Tuning a minibinder against a bacterial SnoaL-like protein

The site on this bacterial SnoaL-like domain-containing protein posed a problem of mixed chemistry. Its strands displayed aromatic rings and small side chains among acidic and basic residues, so a binder had to cover a greasy surface while accommodating the charges around it. The starting design, a 65-residue minibinder, met this face with its second and third helices.

Target sequence: MDAAEIVTAYWKAARARDWAGFGELLADDVVYELPQTRERVRGREAYVRFNAEYPGDWDIEPIRITGDARHAASWMRFTVDGAEQTQVGFFELDDTGRIARIADFWPTPYEPPLGREHLVERY

Starting binder: MTEEEREEIRRAIEAADEALANGTDDEVLRAFLALYRAQDDTLDSNEALEEILERHGGFFERRRR

Predicted structure:
């Protein structure tokens, strides 16, 4: 089973609020980082709690997931309280096939720079 | 960081920029994954990846549909 299949199961478990199944996909010593806020969570139990306690009526759906034997990236649609956000995450498995490292990014919408309006559609 | 590691990261950044300009959604995501792997063994840093994603965050929003 490659890393993309593991990450697909990871997001499916989170979406279902299956925290036992979610935790089984994680290394005991998993490290989760949110570089945009300089936050870090260490350990399976702490990271499961971090997700289980995330506020709001949120949902998460895959746009695209890709990977190889050890690393994967996910591009996800996150929705909470009527607001939509995009997640781009990066994952590394350990030697047992469990997720050991996670880098989680939340790109923010921005206004495009002036001068390229003739090259694009706005939608 | 060795010279070889710096060169690998530099090439991965260039590949991500090219994929953003001309690639499919899969090629873009794979290029970003390659950058992540290039940084994986270097000092717990994701600085290059953070900068590219911040610079190009709107790409992912426009391609969501």
């Amino acid at each position: 089973m490659d890393a993309a299949e593991i990450v697909t199961a990871y997001w499916k478990a989170a979406r279902a609020r299956d925290w036992a199944g979610f935790g089984e996909l994680l290394a005991d010593d998993v490290v989760y980082e949110l570089p945009q806020t300089r936050e870090r969570v260490r350990g399976r139990e702490a990271y499961v709690r971090f997700n289980a306690e995330y506020p709001g009526d949120w949902d998460i759906e895959p746009i695209r997931i890709t990977g190889d034997a050890r690393h994967a990236a996910s591009w996800m649609r996150f929705t909470v309280d009527g607001a939509e956000q995009t997640q781009v995450g990066f994952f590394e498995l350990d030697d047992t096939g469990r997720i050991a490292r996670i880098a989680d990014f939340w790109p923010t919408p921005y206004e495009p720079p002036l001068g390229r309006e003739h090259l694009v559609e706005r939608y | 960081m060795t010279e070889e590691e710096r060169e690998e990261i530099r090439r991965a950044i260039e590949a991500a920029d090219e994929a953003l300009a001309n690639g499919t959604d899969d090629e873009v995501l794979r290029a970003f994954l390659a950058l992540y792997r290039a940084q994986d063994d270097t000092l717990d840093s994701n600085e290059a990846l953070e900068e590219i994603l911040e610079r190009h965050g709107g790409f992912f929003e426009r391609r969501r549909r």

All structures and outcomes here came from computational prediction, and real molecules may behave differently. Each trial changed the baseline, meaning the best design up to that point, and was compared with it. Changes always refer to binder residues.

Trial 1. With F59W in place, predicted binding was stronger than for the starting design. This third-helix position lay against target W75 both before and after the change. The larger indole ring probably offered more surface to the same aromatic partner. W59 joined the baseline.

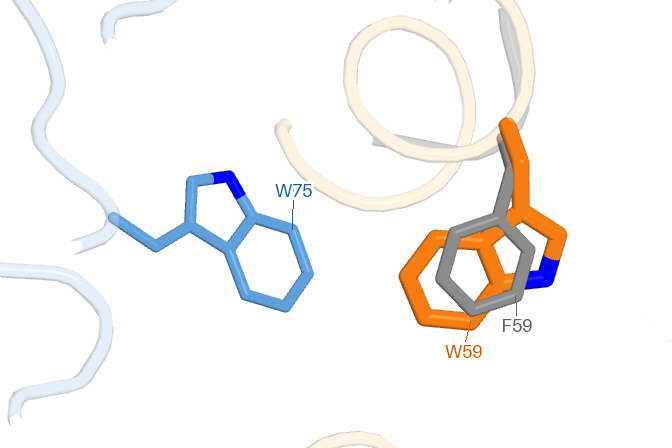
F59W beside target W75, with the old side chain in gray, the new one in orange and target residues in blue. The close-ups each come from a single predicted structure, whose polar contacts are dashed; some don't hold up in repeat predictions, and the text doesn't count them.

Trial 2. Relative to the baseline, Y36L with D41G made the modelled interaction far weaker. Binder Y36, in the second helix, had rested against target H71, F90 and F91, while D41 had no regular partner. The variant could not be placed reliably on the target. Losing the ring may have left a gap, and glycine may have loosened the helix, but the effects could not be separated. Both changes were dropped.

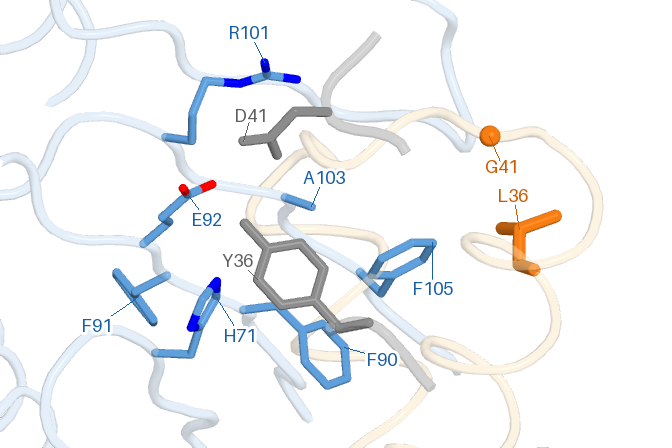
Y36L and D41G overlaid on the earlier pose, near target H71, F90 and F91.

Trial 3. In the F32Y variant, predicted recognition of the target was much poorer. Binder F32, also in the second helix, had touched target F90, and with tyrosine there no dependable binding position emerged. The only addition was a hydroxyl, which suggested that this spot lacked either room or a hydrogen-bond partner for it. F32 stayed.

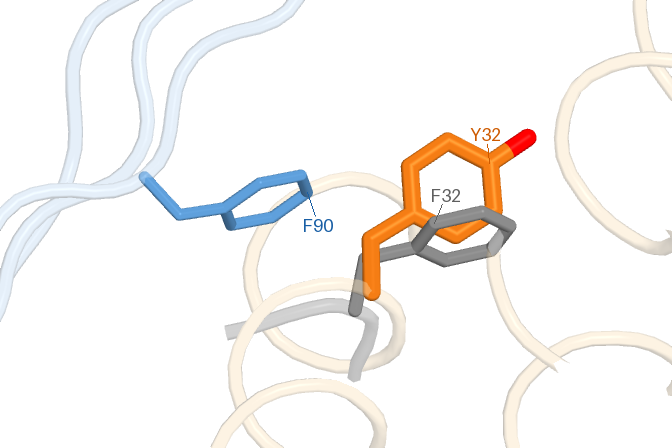
F32Y beside target F90.

Trial 4. D26E together with E54Q was computed to be favorable. In the baseline, binder D26 lay against target R64. The longer glutamate kept that contact, formed a salt bridge with the arginine and hydrogen-bonded to target T66. Position 54 stayed clear of the target either way. Extra reach from the second helix was a plausible explanation, although D26E was not tested alone. Both changes were carried forward.

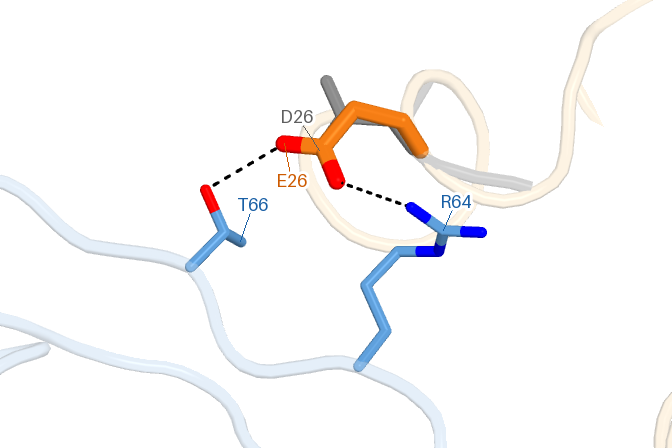
D26E with target R64 and T66.

Trial 5. For R30E with L49Y, the prediction was greatly weakened binding. Binder R30 had leaned on target T66, and binder L49, in the third helix, had sat against target F90 and F105. The variant had no trustworthy placement. Tyrosine may have crowded those rings, or the charge reversal may have been unwelcome near target D68. Neither change was kept.

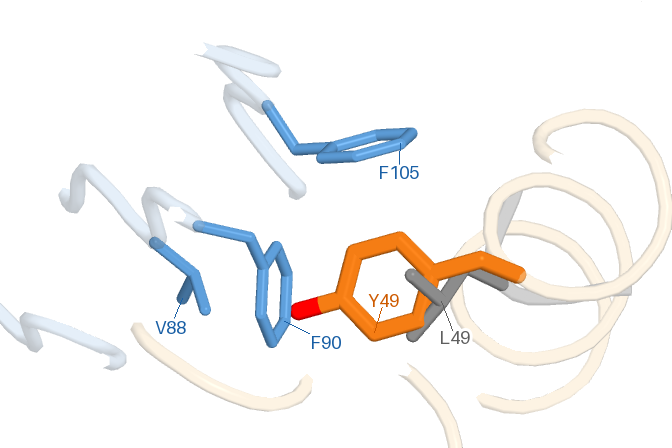
L49Y overlaid on the earlier pose, among target V88, F90 and F105.

Trial 6. Y36F pushed predicted binding sharply downward. The phenylalanine still touched target H71, F90 and F91. Elsewhere, binder D25 gained a salt bridge to target R64, and binder E61 shifted from target T108 to P109. These contacts did not explain so large a loss. Since only the hydroxyl had been removed, it presumably mattered, though no hydrogen bond from it to the target was identified. Y36 was retained.

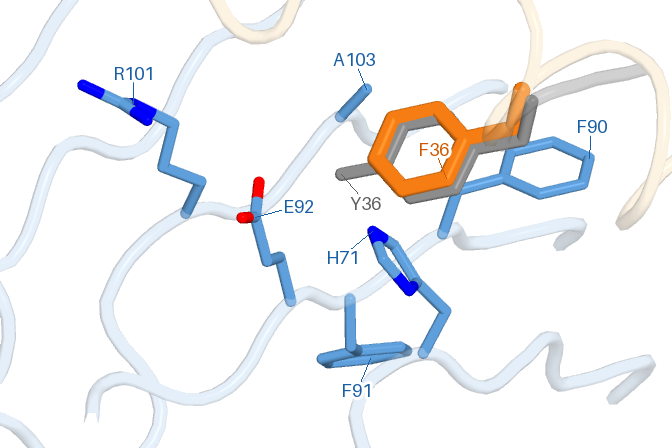
Y36F with target H71, F90 and F91.

Trial 7. With L43W in place, expected binding was about the same as for the baseline. Binder L43, in the loop between the second and third helices, had only grazed target R101, and tryptophan found no lasting partner. Binder L53 picked up a contact with target V88, to no evident benefit. A large ring apparently added little without a surface to cover, and the baseline stood.

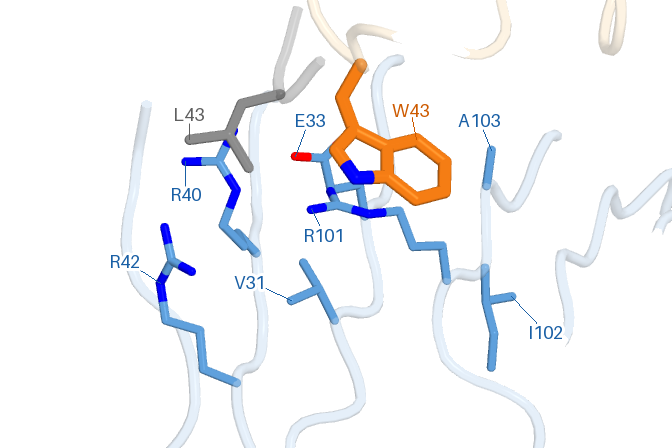
L43W near target E33, R101 and I102.

Trial 8. Relative to the baseline, L33I made the predicted interaction much weaker. Binder L33 had nestled against target T66, G67, H71, A72 and A73, a patch made mostly of small residues. With isoleucine, the binder's position became uncertain. The two side chains are equal in size, but isoleucine branches next to the backbone, so shape probably mattered more than greasiness. L33 stayed.

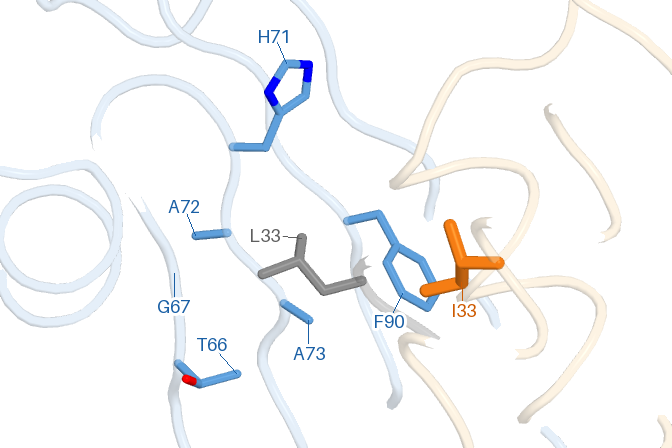
L33I overlaid on the earlier pose, against target T66, G67, H71, A72 and A73.

Trial 9. In the variant with E26N and L29V, modelled recognition was far poorer. Binder E26 had bonded to target R64 and T66, while binder L29 had covered those residues along with target A73 and W75. No convincing arrangement of the complex remained. Both replacements were shorter, and asparagine also lacked the charge, so either could have been responsible. Both were discarded.

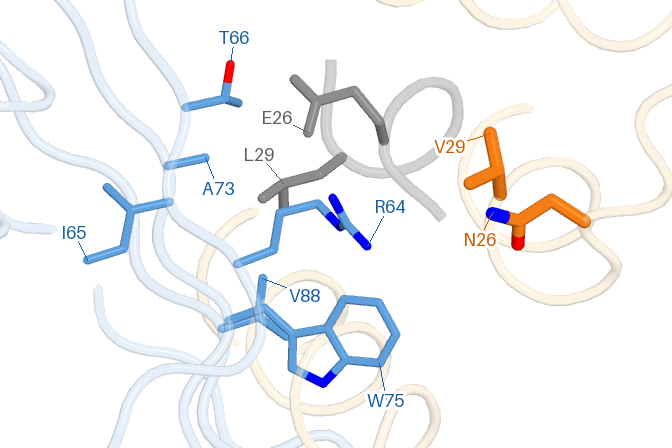
L29V and E26N overlaid on the earlier pose, near target R64, T66, A73 and W75.

Trial 10. E61P was predicted to be strongly unfavorable. Binder E61, late in the third helix, had touched target T108, and the proline variant could not be docked with any certainty. Proline lacks the backbone hydrogen that a helix needs for bonding, so it may have distorted the stretch that held binder W59 and F60 against target W75. E61 was kept.

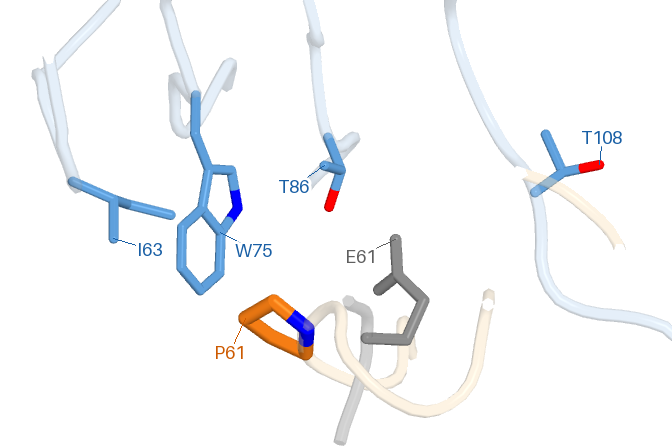
E61P near target W75, T86 and T108.

Trial 11. For D40R with E50L, the prediction was improved binding. Binder E50, in the third helix, had touched target P35 and F105 and formed a salt bridge with target R38. Leucine gave up the bridge, kept the other contacts and added target Q36. Position 40 went from having no regular partner to placing a positive charge near target R101, which would ordinarily repel it. A nonpolar side chain against proline and phenylalanine may have outweighed these costs, but neither change was isolated. Both entered the baseline.

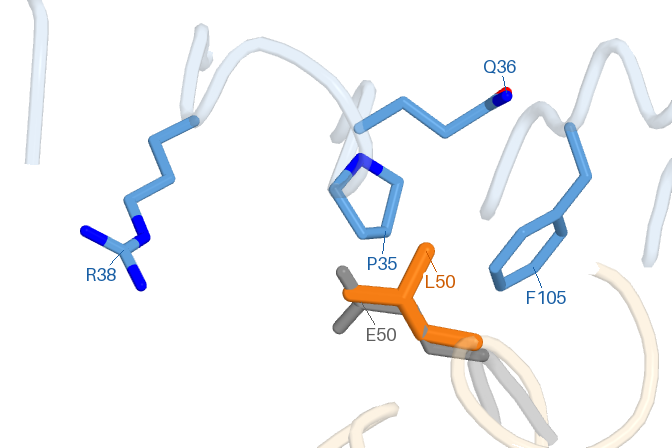
E50L with target P35, Q36, R38 and F105.

Trial 12. S45P with L50Y moved expected binding downward. Tyrosine still reached target Q36 and F105 but lost the contact that leucine had made with target P35. Loop position 45 stayed off the target, although neighboring binder D44 lost a salt bridge to target R101. A poorer fit of the ring or a stiffer loop could have accounted for the decline. The baseline kept S45 and L50.

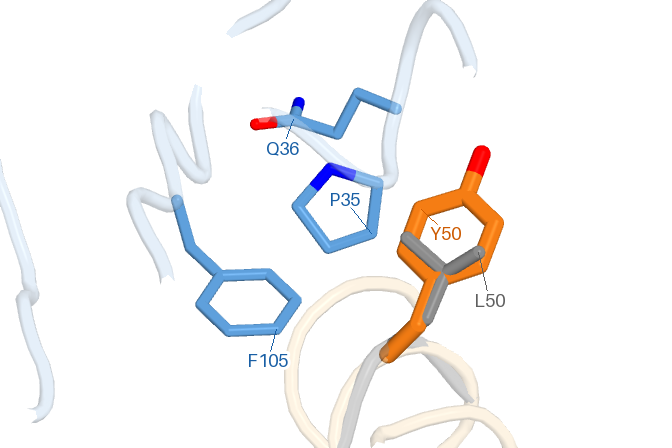
L50Y with target P35, Q36 and F105.

Trial 13. With N46L in place, predicted binding was weaker than for the baseline. Binder N46, in the loop, had hydrogen-bonded to target E33 and touched target P35. Leucine lost both and met target F105 instead, while binder L33 and Y36 lost touch with target G67 and F91, respectively. The new nonpolar contact apparently could not replace a well-placed amide. N46 stayed.

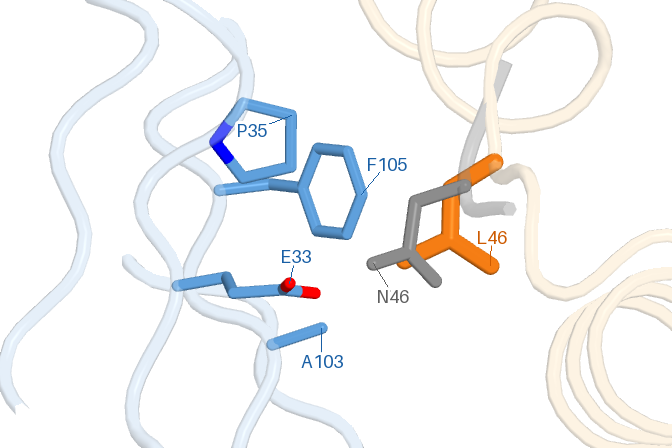
N46L with target E33, P35 and F105.

Trial 14. Relative to the baseline, E47D left the modelled interaction essentially unchanged. Binder E47, at the start of the third helix, had no consistent partner, whereas aspartate formed a salt bridge with target R38. Meanwhile, binder R64 lost its bridge to target E84. The gain and loss may have cancelled, and the change was not adopted.

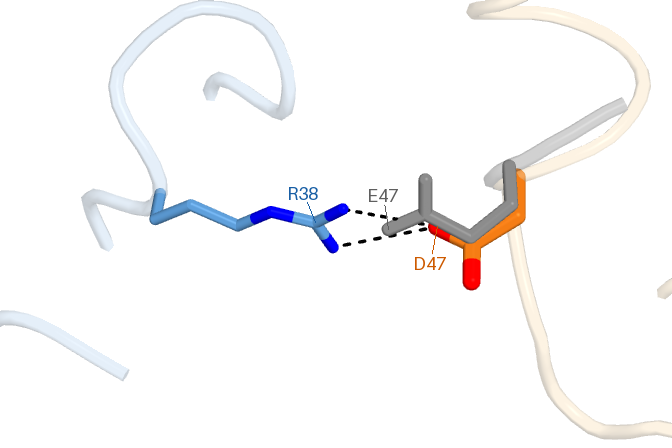
E47D beside target R38.

Trial 15. In the L43D variant, predicted recognition was better. Neither side chain held on to the target, and binder D44 lost its salt bridge to target R101, so the contacts did not explain the gain. Aspartate may simply have suited an exposed loop better than leucine or tryptophan. D43 was carried forward.

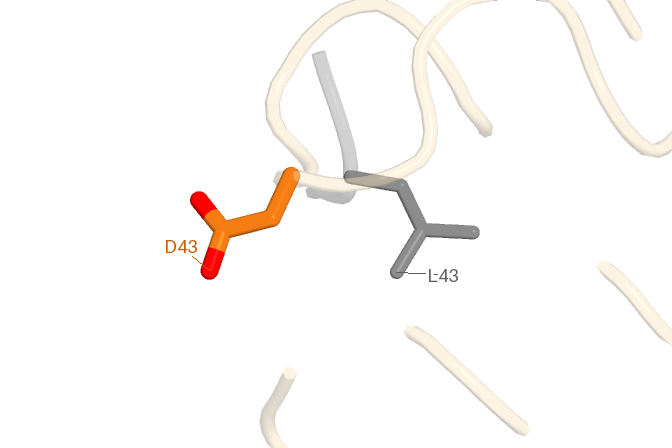
L43D, with no target residue close enough to be drawn.

Trial 16. E26S combined with L53G was computed to be highly unfavorable. Binder E26 had engaged target R64 and T66, and binder L53 had rested on target F105. The variant settled into no reliable position. Serine removed charge and reach, while glycine removed a nonpolar side chain and may have weakened the third helix. Either could have sufficed, and neither was kept.

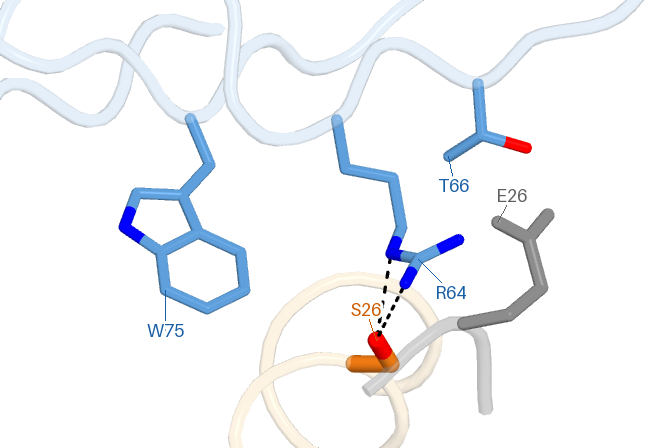
E26S near target R64, T66 and W75.

Trial 17. For L33M with L53R, the prediction was much weaker binding, and in a different pose. Binder position 33 left the patch around target A72 for target M1, E5, I6 and A9. Binder position 53 left target F105 for a salt bridge with target D18. These new contacts probably reflected a loss of fit at the original site, where a charged arginine would have suited F105 poorly. The changes were not tested separately, and both were dropped.

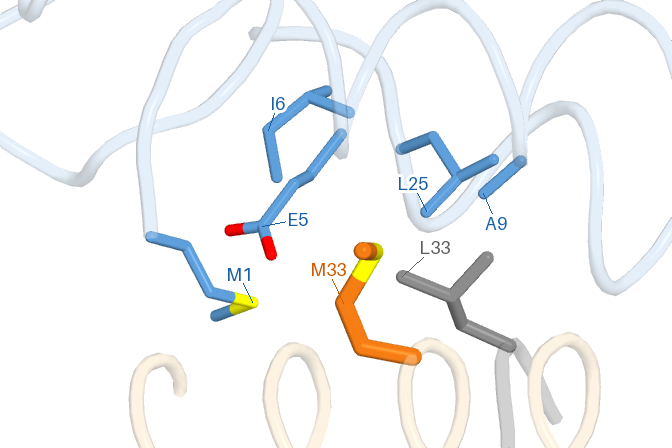
L33M near target M1, E5, I6 and A9, with the earlier binder overlaid on the variant's pose.

Trial 18. L20V with T42A pushed predicted binding upward. Neither position, in the first and second helices respectively, made regular contact with the target before or after. Elsewhere, binder R40 reached target E92 and binder L53 reached target F90, while binder L29 lost target I65. The helices may have settled a little differently, though this could not be assigned to either change. Both were kept.

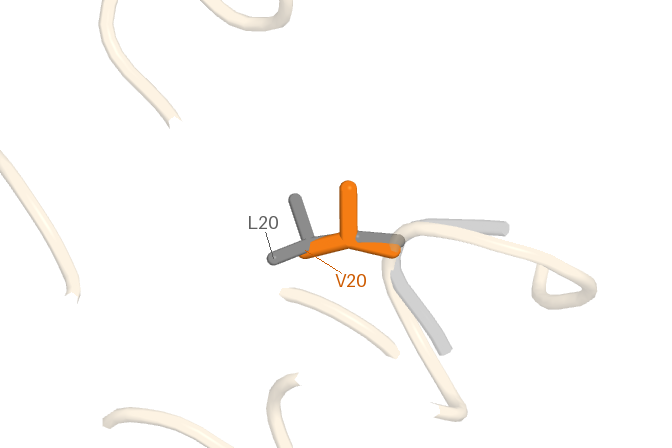
L20V, with no target residue close enough to be drawn.

That variant was the best design overall. It carried L20V, D26E, D40R, T42A, L43D, E50L, E54Q and F59W, had a confidently modelled interface, and was predicted to bind far better than the starting design.

Final binder: MTEEEREEIRRAIEAADEAVANGTDEEVLRAFLALYRAQRDADDSNEALLEILQRHGGWFERRRR

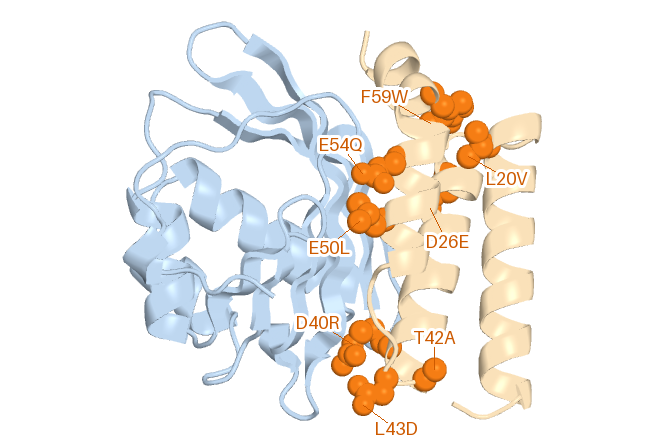
The final complex, with the target in pale blue, the binder in pale orange and the side chains that differ from the start as orange spheres.

The predictions favored a closely fitted nonpolar core. In the binder's second helix, this meant leucine at 33 over the small residues around target A72, phenylalanine at 32 against target F90, and tyrosine at 36 against target H71, F90 and F91. In the third helix, it meant tryptophan at 59 on target W75. The best design also placed L29 and F60 against target W75, and leucines at 49, 50 and 53 around target F105, although these were never changed alone.

At the rim, the predictions favored polar side chains that could reach a partner, notably binder N46 at target E33 and, from paired changes, binder E26 at target R64 and T66. In the final model, binder R37, R40, E47 and R64 also formed salt bridges with target D68, E92, R38 and E84, respectively. Away from direct contact, aspartate was preferred at binder loop position 43.

The changes to avoid, by these predictions, were adding a hydroxyl at binder position 32, removing it at 36, moving the branch at 33, making 46 nonpolar and placing proline at 61. Paired changes that shortened core side chains or gave them charge also fared badly. On this target, even chemically conservative changes in the core carried a large predicted cost when they disturbed positions 32, 33 or 36.